# A helical minibinder against ribosome-binding factor A

The surface covered by the binder ran from an early helix of the target, across a loop and neighbouring strands, to the C-terminal helix and tail. The target was ribosome-binding factor A from Cystobacterineae, and the binder was a three-helix protein of 93 residues.

Target sequence: MTTHSRPERVGQEIQAAIGALLTRGELRDPRIGFITITGVKVSPDLRVAKVFYSMMGTDEEKKATQAGLDAAKPFVRRAVTSAVKLRVSPEVFFAFDASVGEGDKIDRLLREVRSKEGW

Starting design: SEEEEIELNRKVIIVLTLQLFDQIKELLKELREQAKSDDPEVRERAEKAIELAFELRDAVFKARMEAFANEAEPEEFSDVLKELKKSFKASLQ

The predicted pose of the binder on its target:
């Protein structure tokens, strides 16, 4: 059972819209590495959407990805507006999520699932 | 709590996704060098493999989105990734 506030519902819709962009390869800026979206938080007044992402890579690759995502903000905002059908769409900001993969519980669950093998 | 367990499972699924993305990224580095070969047969095979590697990346991302929507367990998701890698390897034949 889910009882979601309007900002939470809008955030879920935005996450789905951005996920669709990534699945279709529509973020084409070469600075953007292989990212995944970890969550979206929308302000209570629906004016700001903070999109959290994570990736593996060097500090230079992460800096380049952030720059490419920042440059893509107008494109992403238009896609979100179209997909979510908001009357006034939020400003979109991208933030790196450093918390992914930290913690003893996560380490134990990773050991319990099959580890990746080479090709 | 149930919500804490779902959130933990989602983080593990994200890490599994990123680990496979890293493997694909490393493979692409090798393929890009092969795509510079003077041998046209090597070049053509590398270019096809690059295309398939990007298709794999897109399939992995789609699988992650579906795993979140279905509240999949990490082991179930790991099995889906294994099948995607297997299909990818078969396509290289």
């Amino acid at each position: 059972m889910t009882t979601h506030s309007r900002p939470e519902r809008v955030g879920q819709e935005i996450q789905a819209a951005i996920g669709a962009l990534l699945t279709r390869g529509e973020l084409r800026d070469p600075r953007i590495g292989f990212i995944t979206i970890t969550g979206v938080k929308v302000s209570p007044d629906l004016r700001v959407a903070k999109v959290f992402y994570s990736m593996m890579g060097t500090d230079e690759e992460k800096k380049a990805t952030q720059a490419g995502l920042d440059a893509a903000k107008p494109f992403v905002r238009r896609a979100v507006t179209s997909a979510v059908k908001l009357r006034v769409s939020p400003e979109v900001f991208f933030a790196f999520d450093a918390s992914v993969g930290e913690g003893d519980k996560i380490d134990r669950l990773l050991r319990e699932v099959r580890s990746k093998e080479g090709w | 709590s149930e919500e804490e367990e779902i959130e933990l499972n989602r983080k593990v699924i994200i890490v599994l996704t990123l680990q496979l993305f890293d493997q694909i990224k490393e493979l692409l580095k090798e393929l890009r060098e092969q795509a510079k070969s003077d041998d046209p047969e090597v070049r053509e095979r590398a270019e096809k493999a690059i295309e398939l590697a990007f298709e794999l990346r897109d399939a992995v991302f789609k699988a992650r989105m579906e795993a979140f929507a279905n509240e999949a367990e990490p082991e179930e998701f790991s099995d889906v990734l294994k099948e995607l890698k297997k299909s990818f390897k078969a396509s290289l034949q």

All structures were computed, and every effect on binding was judged from a predicted interface, with nothing measured. Each trial was made from the best design so far, and all mutations were in the binder.

Trial 1. The R64E variant, set against the starting design, was predicted to be a much stronger binder. In helix 2, the arginine had made hydrogen bonds to target T36 and the backbone of I37, whereas glutamate kept only the first. The contacts did not explain the gain, although a shorter, acidic side chain may have suited this strand better. R64E was carried forward.

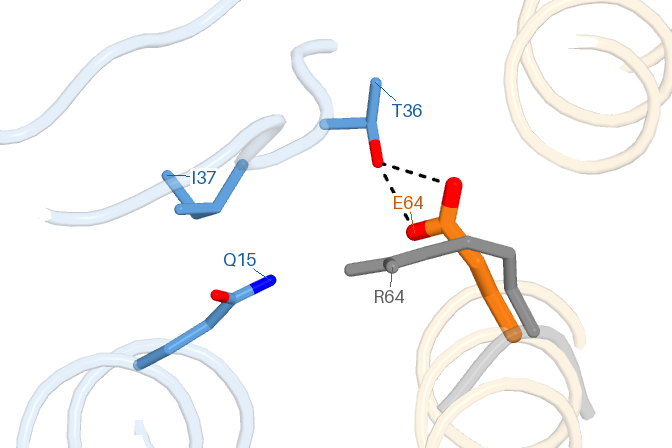
R64E beside target Q15, T36 and I37, with the old side chain in gray, the new one in orange and target residues in blue. These views use one predicted model apiece and draw its polar contacts as dashes; only those that persist from model to model count as bonds in the text.

Trial 2. When R10Q/F54T was introduced, predicted binding weakened. R10 in helix 1 had donated a hydrogen bond to the backbone of target T38, and F54 in helix 2 had rested against target F34. Neither replacement held a steady contact, and binder K25 lost its hydrogen bond to the backbone of target M56. Either mutation could have been responsible.

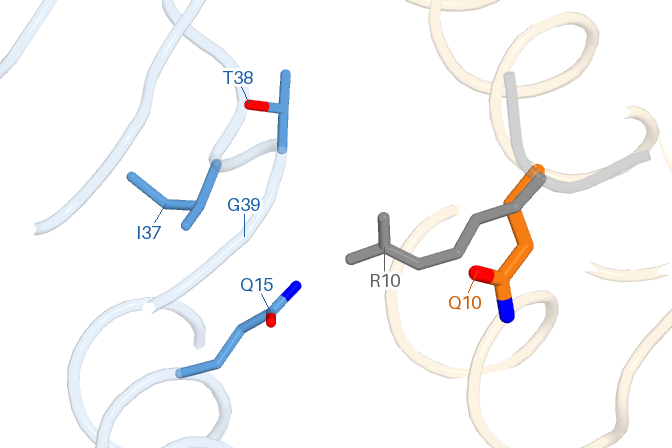
R10Q with target Q15, I37, T38 and G39.

Trial 3. Mutant R57L showed greatly diminished binding in the prediction. Leucine still touched target F34 from helix 2, but binder I24 and F54 lost that ring, and the K25 bond to target M56 disappeared. The long arginine may have helped to organize the side chains around F34.

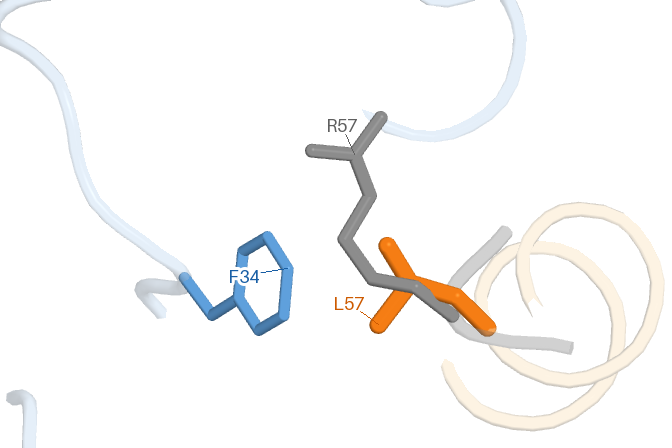
R57L with target F34.

Trial 4. Introduced into the best design so far, F61Y/K82V produced a predicted gain in binding. Tyrosine retained the phenylalanine's packing against target L22 and T23, and added both packing with I35 and a hydrogen bond to its backbone. Position 82 in helix 3 only grazed the target's tail before and after. Target W119 exchanged binder Q23, K85 and F88 for L16. The new bond was a plausible contributor, though not tested alone, and both mutations were kept.

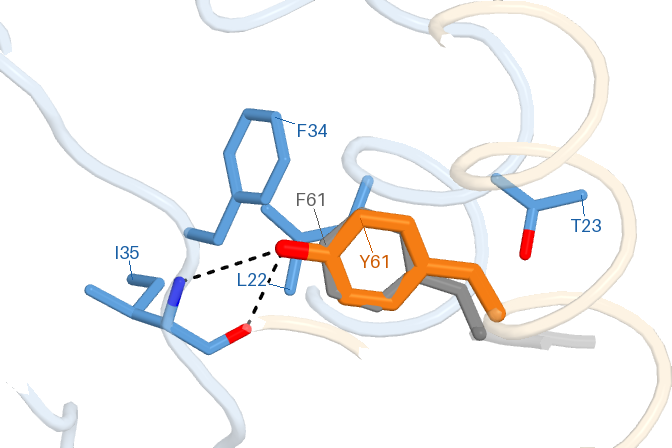
F61Y with target L22, T23, F34 and I35.

Trial 5. The R57L/F68H variant was modelled as a weaker binder than the best design so far. L57 again lay against target F34, while histidine gave up the faint contact of F68 with target Q15. In helix 1, V12 and I14 lost contact with target I106 and T36, respectively. The result agreed with the earlier cost of R57L and left the effect of F68H unresolved.

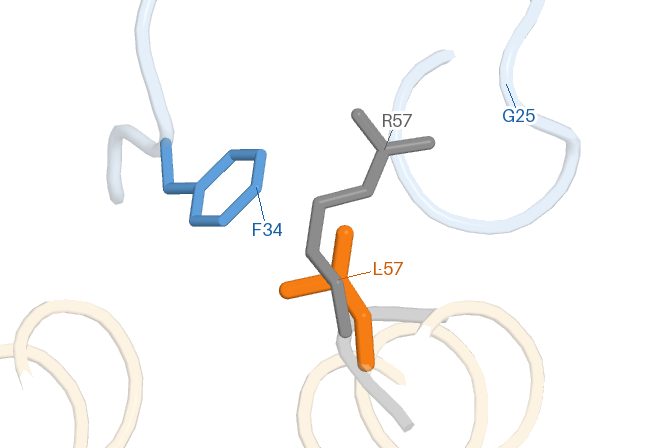
R57L with target G25 and F34.

Trial 6. With Y61F/E64R introduced, computed binding fell sharply. These reversions removed the hydrogen bond to the backbone of target I35 and restored the one to I37. Together with the first trial, this suggested that arginine was a poor fit at position 64 despite its extra bond, although Y61F may have shared the cost.

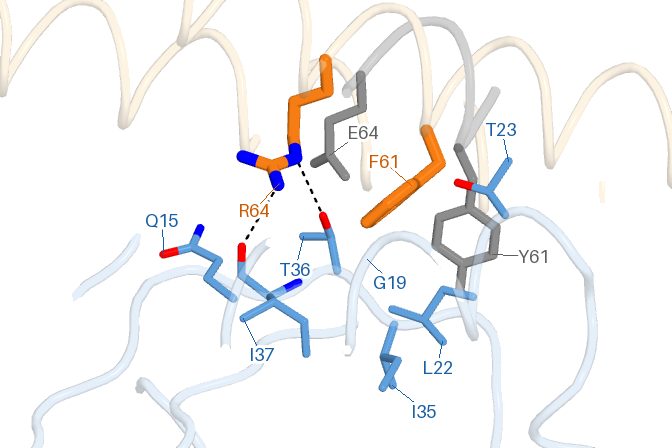
Y61F/E64R with target Q15, G19, L22, T23, I35, T36 and I37.

Trial 7. For mutant F54W, predicted binding was diminished. Tryptophan packed against target F34 as phenylalanine had, but binder L16, S78 and L81 lost their contacts with target W119. The larger ring may have shifted the binder's seating, though the local contacts showed no clear fault.

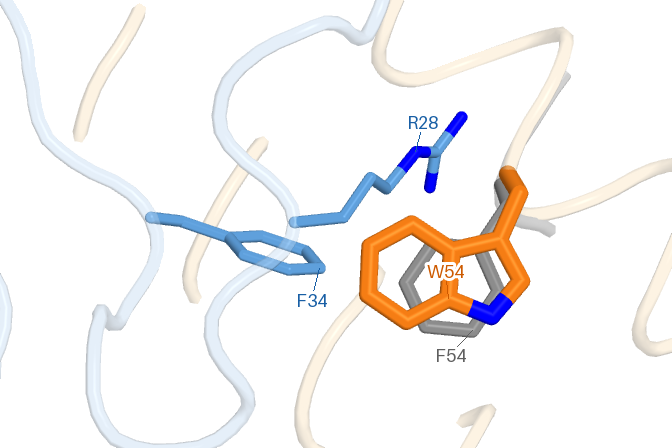
F54W with target R28 and F34.

Trial 8. E75S produced no net change in modelled binding and was not adopted. Glutamate in helix 3 had only brushed target V113, and serine brushed V113 and K116. A side chain so marginal to the interface apparently mattered little.

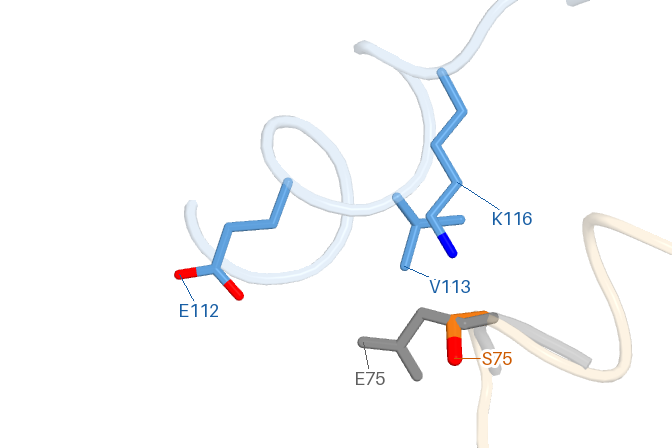
E75S with target E112, V113 and K116.

Trial 9. Set against the best design so far, the L20F/Y61R variant was a weaker binder by prediction. Phenylalanine in helix 1 turned a glancing contact with target W119 into packing, while binder L16 and S78 lost that residue. R61 kept the contacts with target L22 and T23 and the backbone bond to I35, but no longer packed against I35. Retaining the bond was therefore not enough to protect this pair.

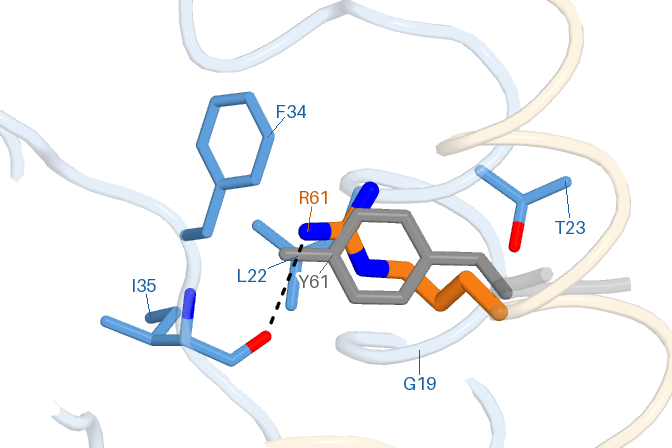
Y61R with target G19, L22, T23, F34 and I35.

Trial 10. When V12A/D58G was introduced, predicted binding improved. Valine in helix 1 had touched target I106, L109 and L110, whereas alanine reached only L109. Position 58 in helix 2 went from grazing target L22 and T23 to grazing T23 alone. Binder K25 gained contact with target F34, and P74 with target L109. Smaller side chains may have let the helices settle better, or losing a charge near L22 may have helped. Both mutations were carried forward.

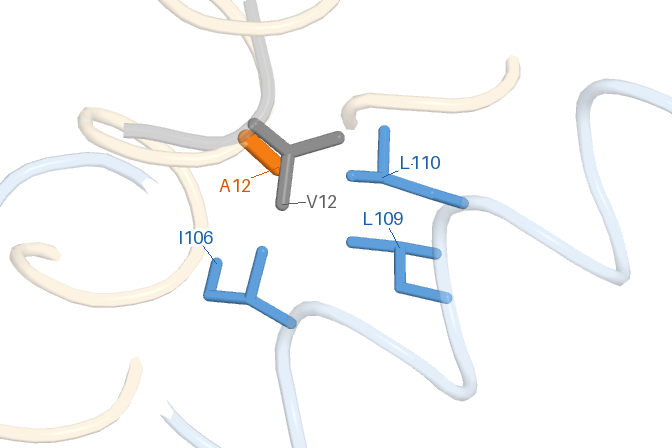
V12A with target I106, L109 and L110.

Trial 11. In mutant S78R, computed binding was preserved. Serine in helix 3 had made a hydrogen bond to target W119. Arginine instead bonded to the backbones of V113, K116 and E117 and packed against V113, K116 and W119. The cost of ordering a long side chain and a flexible tail may have offset these contacts, and serine was retained.

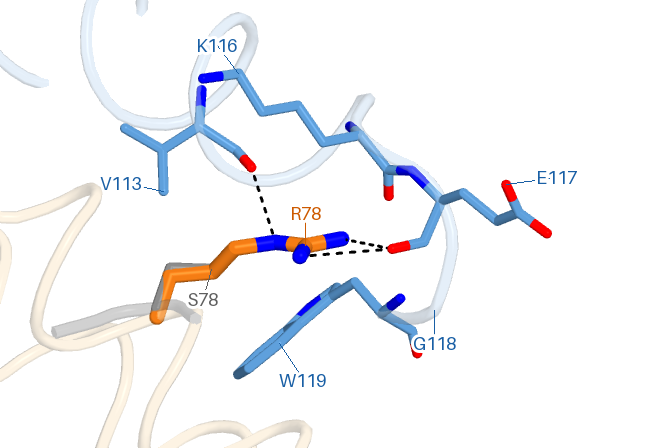
S78R with target V113, K116, E117, G118 and W119.

Trial 12. Introduced into the best design so far, M65Y left predicted binding about the same. Methionine in helix 2 had lain over target G19, and tyrosine lay against A16 instead. One contact with a small helical residue seemed as good as another, and methionine stayed.

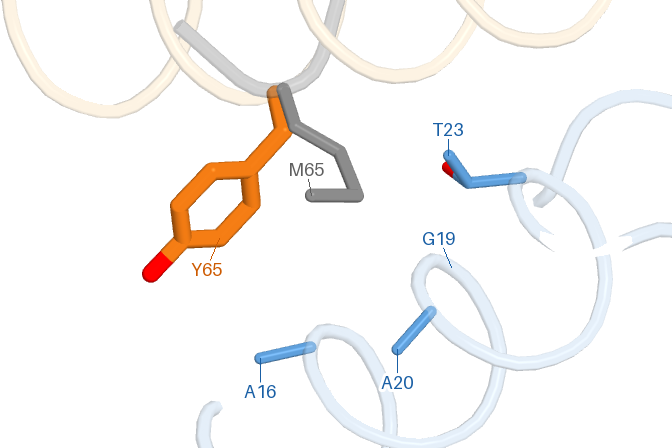
M65Y with target A16, G19, A20 and T23.

Trial 13. The L28S/F54L variant was expected to bind more weakly than the best design so far. Both original residues, one from each of the first two helices, had packed against target F34. Serine scarcely reached it, and leucine made no steady contact. A new salt bridge from binder K29 to target E61 apparently did not make up for the thinner hydrophobic cover.

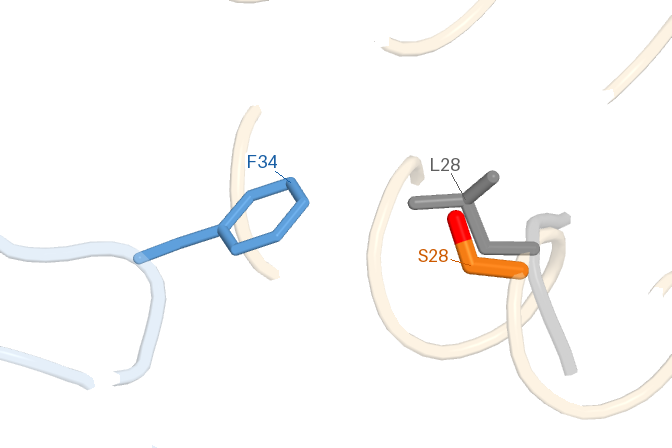
L28S with target F34.

Trial 14. On introduction of Q23A/L28R, modelled binding weakened. Alanine packed against target W119, which glutamine had only skimmed, but arginine largely lost the leucine's contact with target F34. Binder L20, I24 and L27 replaced L16 and S78 around W119, and the K25 bond to target M56 was lost. As in the preceding trial, a polar residue at position 28 accompanied a loss, though neither trial isolated it.

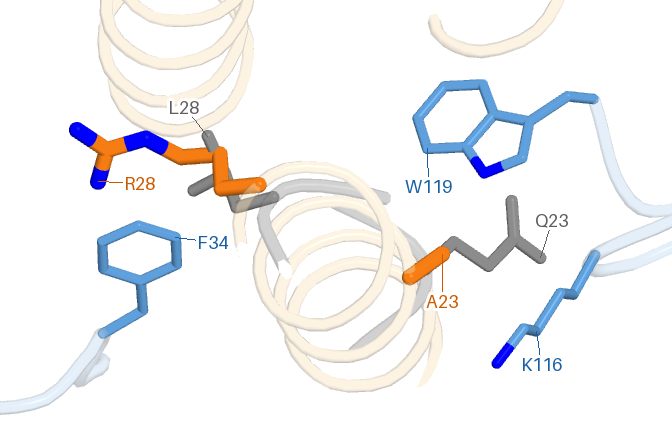
Q23A/L28R with target F34, K116 and W119.

Trial 15. Mutant L8A/G58F showed diminished binding in the model. Alanine in helix 1 gave up most of the leucine's packing against target K105 and I106, while phenylalanine added packing against target T23 and G25. Binder E5 and N9 formed polar links to target K105, but A12, V15 and L16 each lost a hydrophobic contact. Removing bulk at one site or adding it at the other could have displaced helix 1.

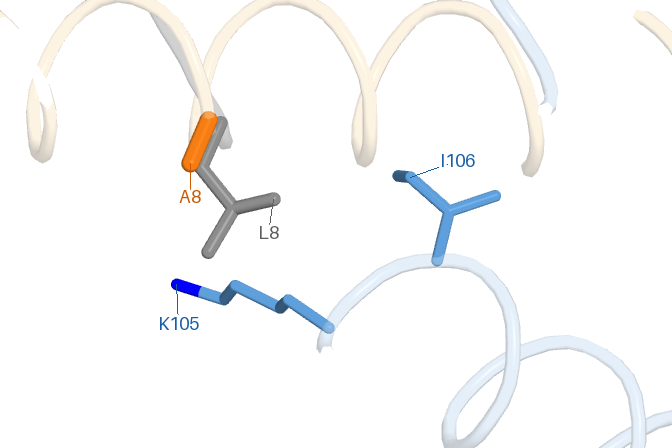
L8A with target K105 and I106.

Trial 16. F21L/Y61V produced no net change in predicted binding and was not adopted. Leucine in helix 1 still met target F34. Valine packed against target G19, L22 and T23 without the tyrosine's bond to I35. That bond thus appeared dispensable, at least alongside F21L.

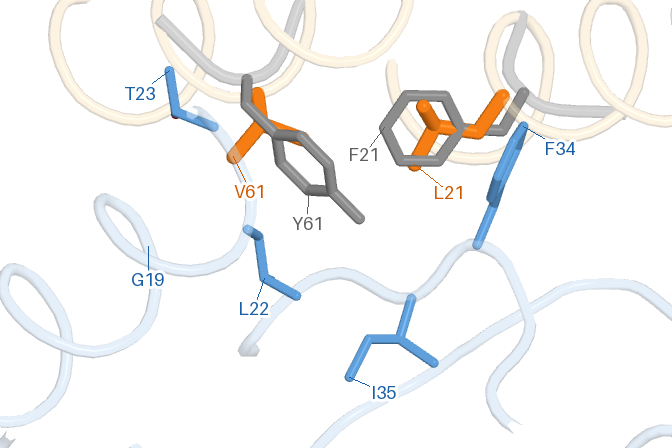
F21L/Y61V with target G19, L22, T23, F34 and I35.

The best design overall came from trial 10 and carried V12A/D58G/F61Y/R64E/K82V. It had a confidently modelled interface and was predicted to bind far better than the starting design.

Final design: SEEEEIELNRKAIIVLTLQLFDQIKELLKELREQAKSDDPEVRERAEKAIELAFELRGAVYKAEMEAFANEAEPEEFSDVLVELKKSFKASLQ

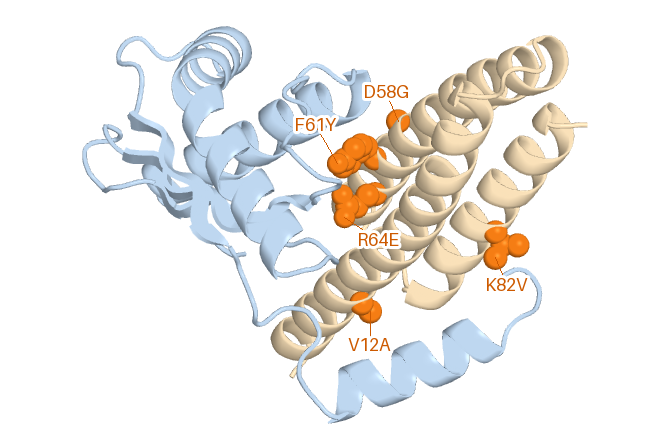
The final complex, with the target in pale blue, the binder in pale orange and side chains that differ from the start as orange spheres.

The predictions favored a binder that enclosed target F34 with F21, I24, K25, L28, F54 and R57. Arginine was preferred to leucine at 57, and phenylalanine to tryptophan at 54, while variants with smaller residues at 54 or polar ones at 28 fared worse. Along helix 1, hydrophobic L8, A12, I14, V15, L16 and L18 covered the target's strands and C-terminal helix, supported by backbone hydrogen bonds from R10 and K25. Leucine at 18 and isoleucine at 14 were never varied, so their importance was inferred from contacts alone.

In helix 2, the clearest preference was glutamate over arginine at 64, facing target T36. Position 61 accepted tyrosine or, with F21L, valine against target L22 and T23. Small residues at 12 and 58 were favored as a pair. Binder positions 65, 75 and 78 tolerated change, and extra contacts with the tail around target W119 brought no reliable predicted gain, least of all when packing on F34 was given up.